Side-chain substitutions in a minibinder against a methyltransferase

A tryptophan on a strand of the target, a methyltransferase, lay at the heart of the site, with its backbone hydrogen-bonded to a short strand of an 80-residue minibinder. Every structure and binding effect described here was predicted by computation, not measured.

Target sequence: MNAQANAGYFDNIYQQPDPFGYATRWYETRKRDILLATLPRTTFARGWELGCSNGEATRGLAARCDYLLATDMSAAAVEQAKQRVGERSNVEILQACHPQQWPVGSFNLIVLSEIGYYLATAELEDLIVRIQNALTADGLLVACHWKHPFEQAQQDGTEVHACIARLLTLPVAYRYDDSDFVLEAWTAQPLSVAQQEGLR

Starting binder: HSEDEDDEEFEELLEELLDMLESGEYTLEEFIERLREYLEERRRSGVSSYFVPRELHERLEEVMERQGMSYNEFSRRLFQ

That tryptophan, target W102, paired with binder V52. Beside it, binder F51 lay on a largely hydrophobic patch, and the preceding loop reached target Y67 and E92. The binder's third and fourth helices covered the target's V104 loop and its surroundings. Each variant carried two substitutions in the binder and was compared with the reference, the best design up to that point.

The first variant combined Y50W and L60I. Loop residue Y50 had made a backbone hydrogen bond with target V104, which L60 in the third helix only grazed. Predicted binding was greatly reduced. W50 kept the bond, but I60 had no stable contact, and binder S48 lost its hydrogen bond to target E92. The bulky indole may have disturbed the loop, though either substitution could have been responsible.

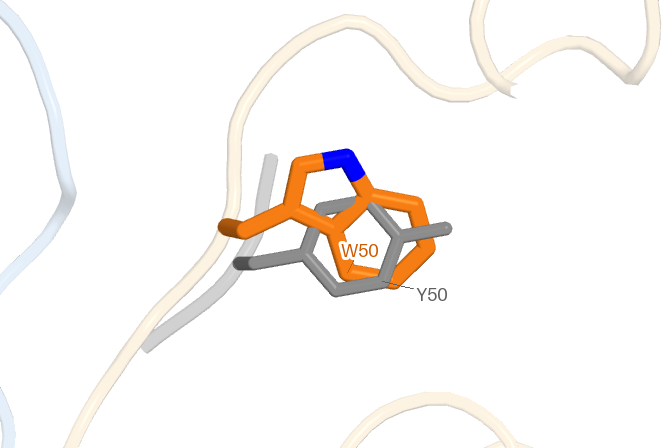
Y50W, with the old side chain gray and the new one orange; target residues, blue in other close-ups, are too distant to appear. These views use one predicted model apiece and draw its polar contacts as dashes; the discussion ignores those that don't recur across predictions.

Next came S49A and P53D. In the loop, S49 had hydrogen-bonded to target Y67 and E92 and rested against L69, while strand residue P53 brushed target Q100. The calculation disfavored the pair. D53 remained marginal, A49 made no lasting contact, and neighboring S48 also let go of the target. The serine hydroxyl had probably helped to hold this loop down.

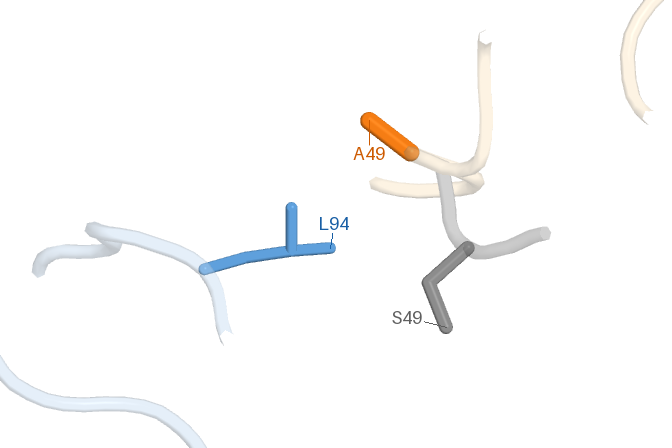
S49A near target L94, with the old binder superimposed on the new pose.

V52Y and H57W altered the center of the interface. Besides pairing with target W102, V52 had touched target V104; H57, in the third helix, had contacted both and hydrogen-bonded to the backbone of target P103. This variant was predicted to be very harmful, and the binder could not be placed reliably. The larger rings may not have fitted where the chains approached so closely.

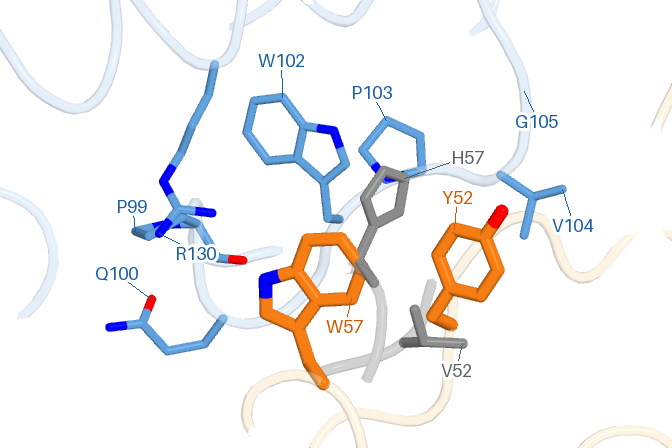
V52Y and H57W with target residues including W102, P103 and V104.

Y50F was then paired with Y71N. Y50 had offered only its backbone bond to target V104, while Y71, in the fourth helix, had lain against target G105 and hydrogen-bonded to its backbone. Predicted binding was improved, and this became the reference. F50 retained the backbone bond, and N71 bonded to the backbone of target N133. Binder N72 gained contact with target A137 but lost a hydrogen bond to target S106. A compact amide may have suited this backbone-lined surface, although removing the hydroxyl at position 50 could also have mattered.

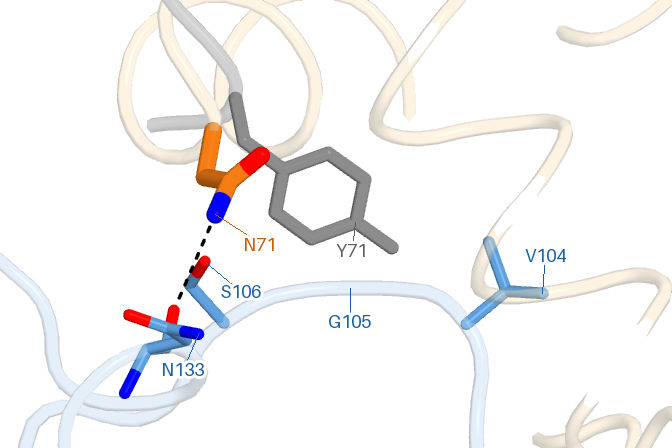
Y71N beside target V104, G105, S106 and N133.

F50Y restored that hydroxyl, alongside E61D in the third helix. F50 had been backbone-bonded to target V104, and E61 had just reached target N133. The variant was strongly disfavored by the calculation. The backbone bond survived, but the shorter D61 fell out of steady contact and binder S49 came away from target L69. These modest changes did not readily explain so large a penalty.

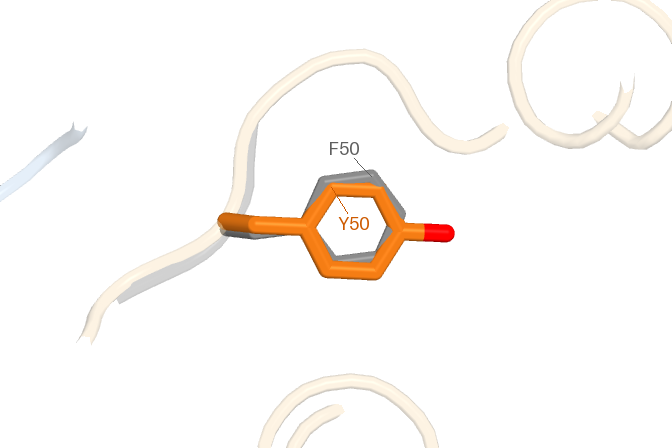
F50Y, with no target residue near enough to be drawn.

Another variant joined F51K to F74Q. The F51 ring had nestled among target L69, T71, L94, A96, H98, Q101, W102 and P103, whereas F74, in the fourth helix, only skimmed target V104. Predicted binding fell sharply, and no trustworthy arrangement of the complex emerged. A flexible, charged lysine was presumably a poor replacement for a ring on that patch, though F74Q may also have loosened the binder's own fold.

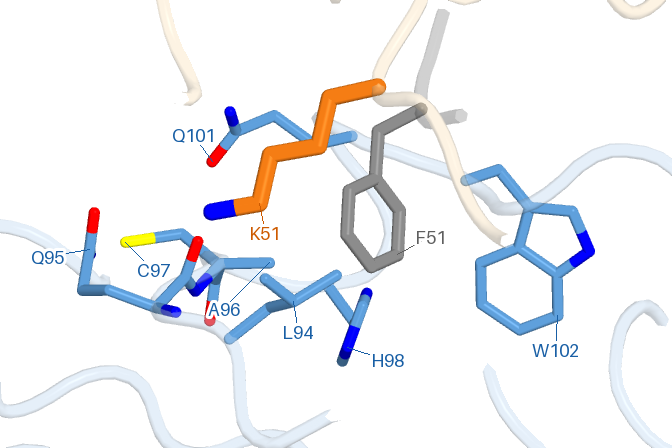
F51K, overlaid on the earlier design's pose, with target residues including L94, A96, H98 and W102.

S49W and F50L changed adjacent loop residues. S49 had hydrogen-bonded to target Y67 and E92 and touched L69, and F50 had held the backbone of target V104. Together they were predicted to be very harmful. W49 spread across target R46, Y67, L69 and F107, and both positions kept their backbone bonds, but the serine's side-chain bonds were gone. The added surface apparently could not make up for losing the hydroxyl, the phenyl ring, or both.

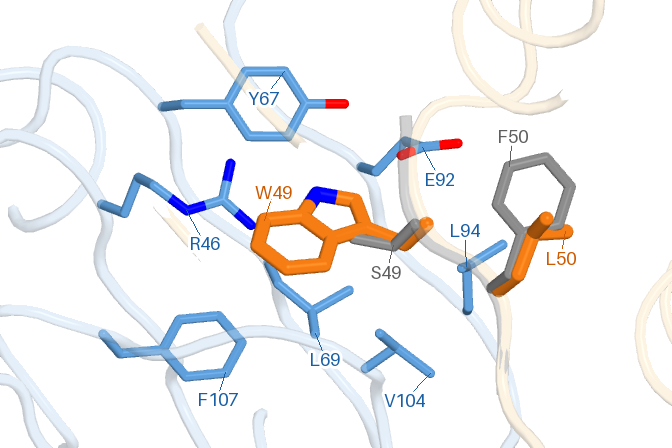
S49W and F50L with target residues including R46, Y67, L69, E92 and F107.

F50Y appeared again, now with L78V in the fourth helix. Both old residues had met target V104, F50 through its backbone and L78 only glancingly. Predicted binding was much reduced. Y50 preserved the bond, V78 had no persistent contact, and binder F74 settled against target V104. Two poor results with F50Y suggested a preference for phenylalanine, but each involved another substitution, and the contacts offered no clear reason.

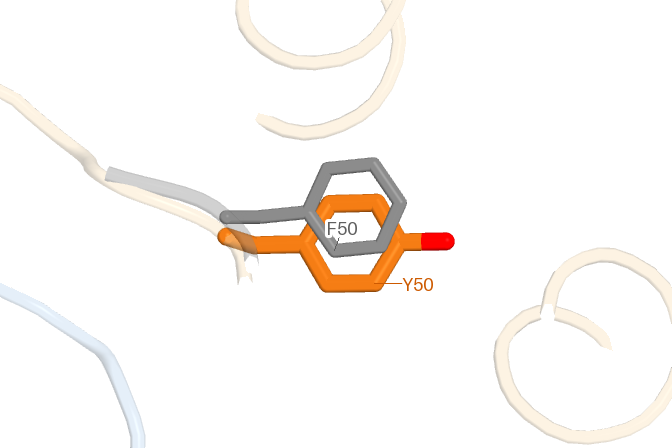
The F50Y substitution, with no target residue within drawing distance.

E58L and N72S followed. E58, in the third helix, had formed a salt bridge with target R130; N72, in the fourth, had touched target T136 and A137 and bonded to the latter's backbone. Predicted binding was essentially unchanged, and the reference stayed. L58 scarcely reached the arginine, while S72 kept the hydrogen bond and the contact with target T136. The salt bridge seemed dispensable, as ion pairs open to water often are.

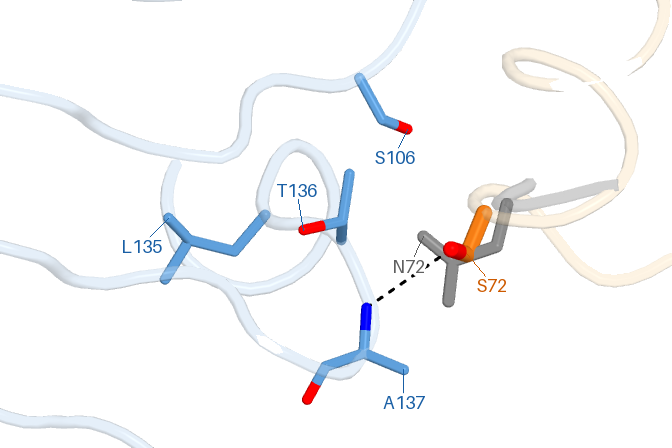
N72S near target S106, L135, T136 and A137.

F50W and F51S replaced both phenylalanines where the loop entered the strand, the first backbone-bonded to target V104 and the second seated on the hydrophobic patch. The calculation heavily disfavored this variant. W50 added hydrogen bonds to target Y67 and E92, while binder S48 lost its hold on them, and S51 made only slight contact with target W102 and P103. Vacating the patch was probably the larger cost.

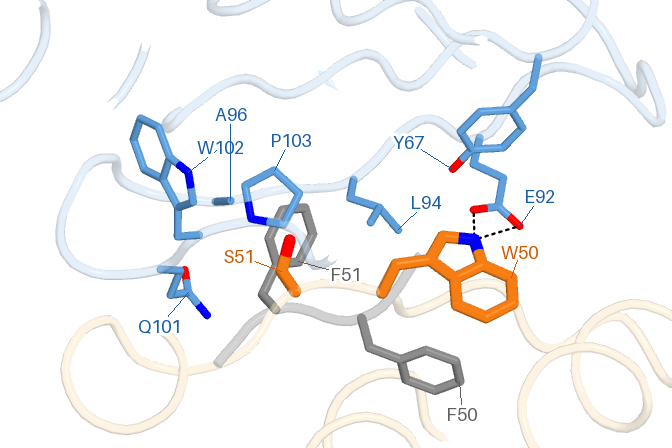
F51S and F50W with target residues including Y67, E92, L94 and W102.

S49K and V52F changed the serine bonded to target Y67 and E92 and the valine that met target W102 and V104. Predicted binding dropped steeply, leaving the binder's position uncertain. As with V52Y, an aromatic ring may have crowded the strand pairing, but the loss of the serine was also a plausible cause.

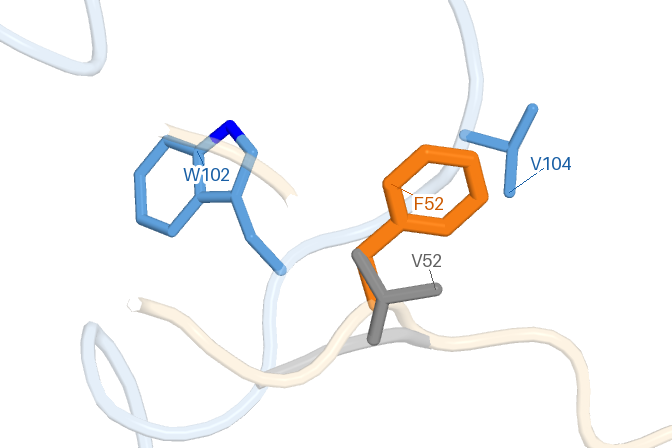
V52F beside target W102 and V104.

In the fourth helix, S75T was combined with F79R. S75 had lain against target G105 and S106, bonding to the S106 backbone, and F79 had contacted target R46, V104 and G105. The pair was predicted to be harmful. T75 added a hydrogen bond to target S106 but lost the close packing, and R79 touched only target R46. Repulsion between the two arginines likely contributed.

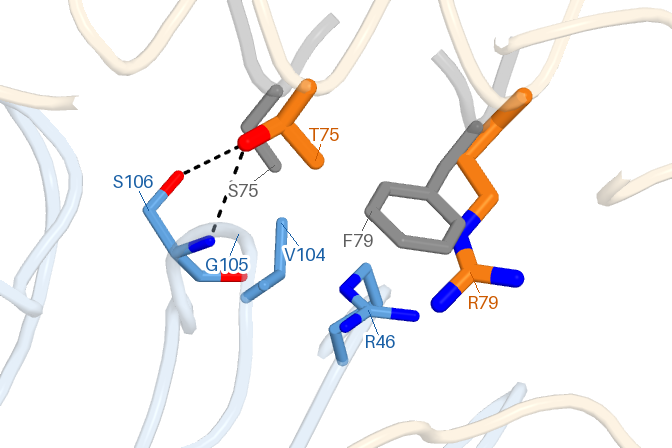
S75T and F79R with target R46, V104, G105 and S106.

E5R came together with R54S. E5, in the first helix, had no regular partner on the target. R54, in the third, had touched target Q100, shared a backbone bond with it, and formed a salt bridge with target D126 while lying against positively charged target R130. The calculation favored this variant, which became the reference. S54 kept both Q100 interactions, and R5 stayed out of contact. Relief of repulsion may have outweighed the lost salt bridge, although a longer-range effect of E5R could not be excluded.

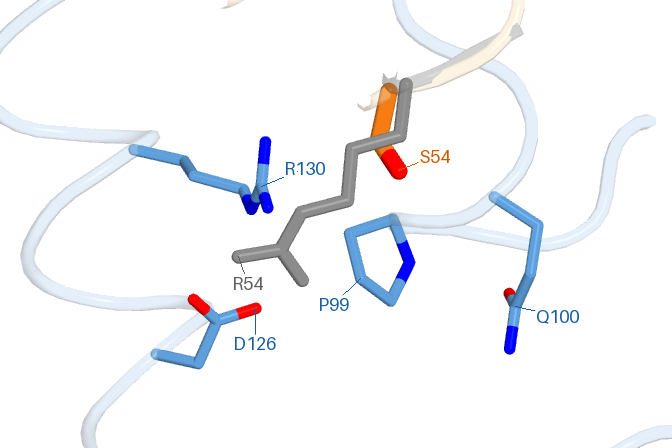
R54S with target P99, Q100, D126 and R130.

On that background came M20K and S48R. M20, in the first helix, had made no stable target contact, while loop residue S48 had touched target Y67 and made a backbone hydrogen bond to target E92. The substitutions were predicted to be harmless but brought no clear gain and were not kept. R48 preserved both interactions, probably because neither required a serine side chain.

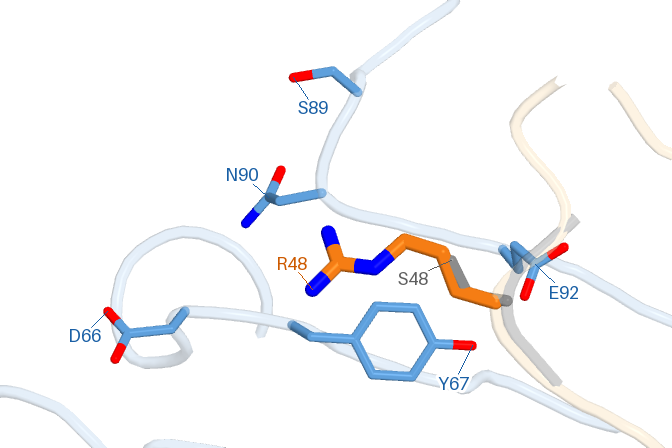
S48R near target D66, Y67, S89, N90 and E92.

S48R was also tried with D7N. S48 had the same contacts with target Y67 and E92, and D7, in the first helix, had none that persisted. Predicted binding stayed about level, so the reference stood. R48 again took over the serine's contacts, and binder E3 gained a salt bridge with target K82 without evident net benefit.

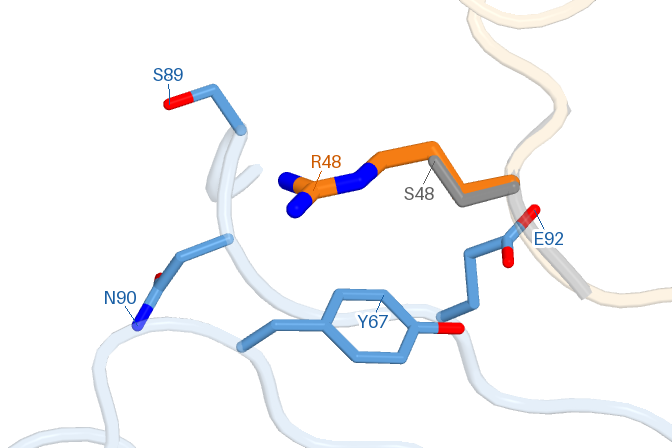
S48R with target Y67, S89, N90 and E92.

F51K returned, this time with N72L. F51 had covered the hydrophobic patch around target L69, L94 and W102, and N72, in the fourth helix, had rested against target T136. Predicted binding was severely reduced, and the reference was retained. The complex was modelled too uncertainly to assign contacts to K51 or L72. Every variant that removed the F51 ring had fared badly, which made its loss the likelier cause, although N72L was never tested alone.

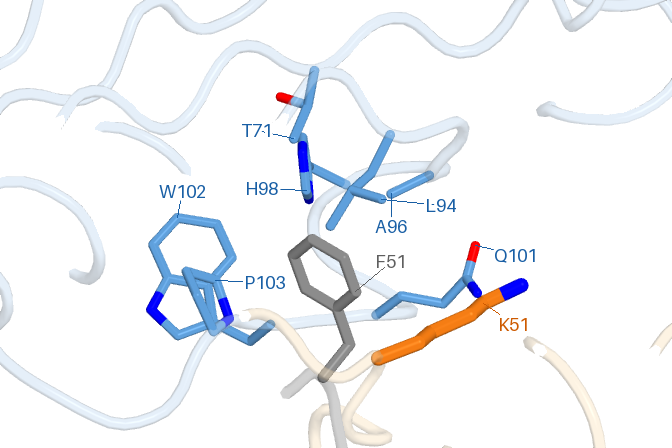
F51K, overlaid on the earlier design's pose, with target T71, L94, A96, H98, Q101, W102 and P103.

The best design therefore carried E5R, Y50F, R54S and Y71N. Its predicted binding was improved over the start, and its interface was modelled with confidence.

Final binder: HSEDRDDEEFEELLEELLDMLESGEYTLEEFIERLREYLEERRRSGVSSFFVPSELHERLEEVMERQGMSNNEFSRRLFQ

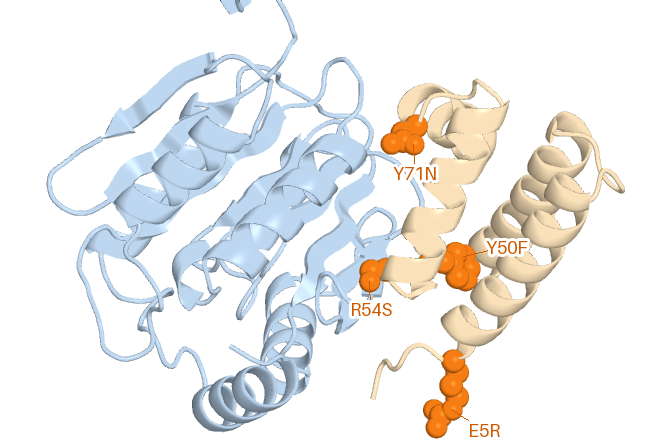
The whole final complex, with the target pale blue, the binder pale orange and the side chains that differ from the start as orange spheres.

Taken together, the predictions favored a binder whose backbone paired with target V104, W102 and Q100 through positions 50, 52 and 54, with phenylalanine at 51 covering the patch around target L69, L94 and W102. Around that core they favored a compact valine at 52, histidine at 57 and a hydrogen-bonding serine at 49. The best design also had phenylalanine at 50, a small neutral residue at 54 near target R130, small polar residues at 71 and 75 to meet the target's backbone, and phenylalanine at 79 against target R46. Binder positions 48, 58 and 72 tolerated arginine, leucine and serine, respectively.

The calculation disfavored variants with a charged or small polar residue at 51, larger aromatics at 52 or 57, any tested replacement of S49 or F50, or a positive charge facing target R46. Because the substitutions came in pairs, these individual preferences remained inferences. On the whole, the predictions favored keeping the backbone pairing and the seated phenyl ring undisturbed over adding bulk around them.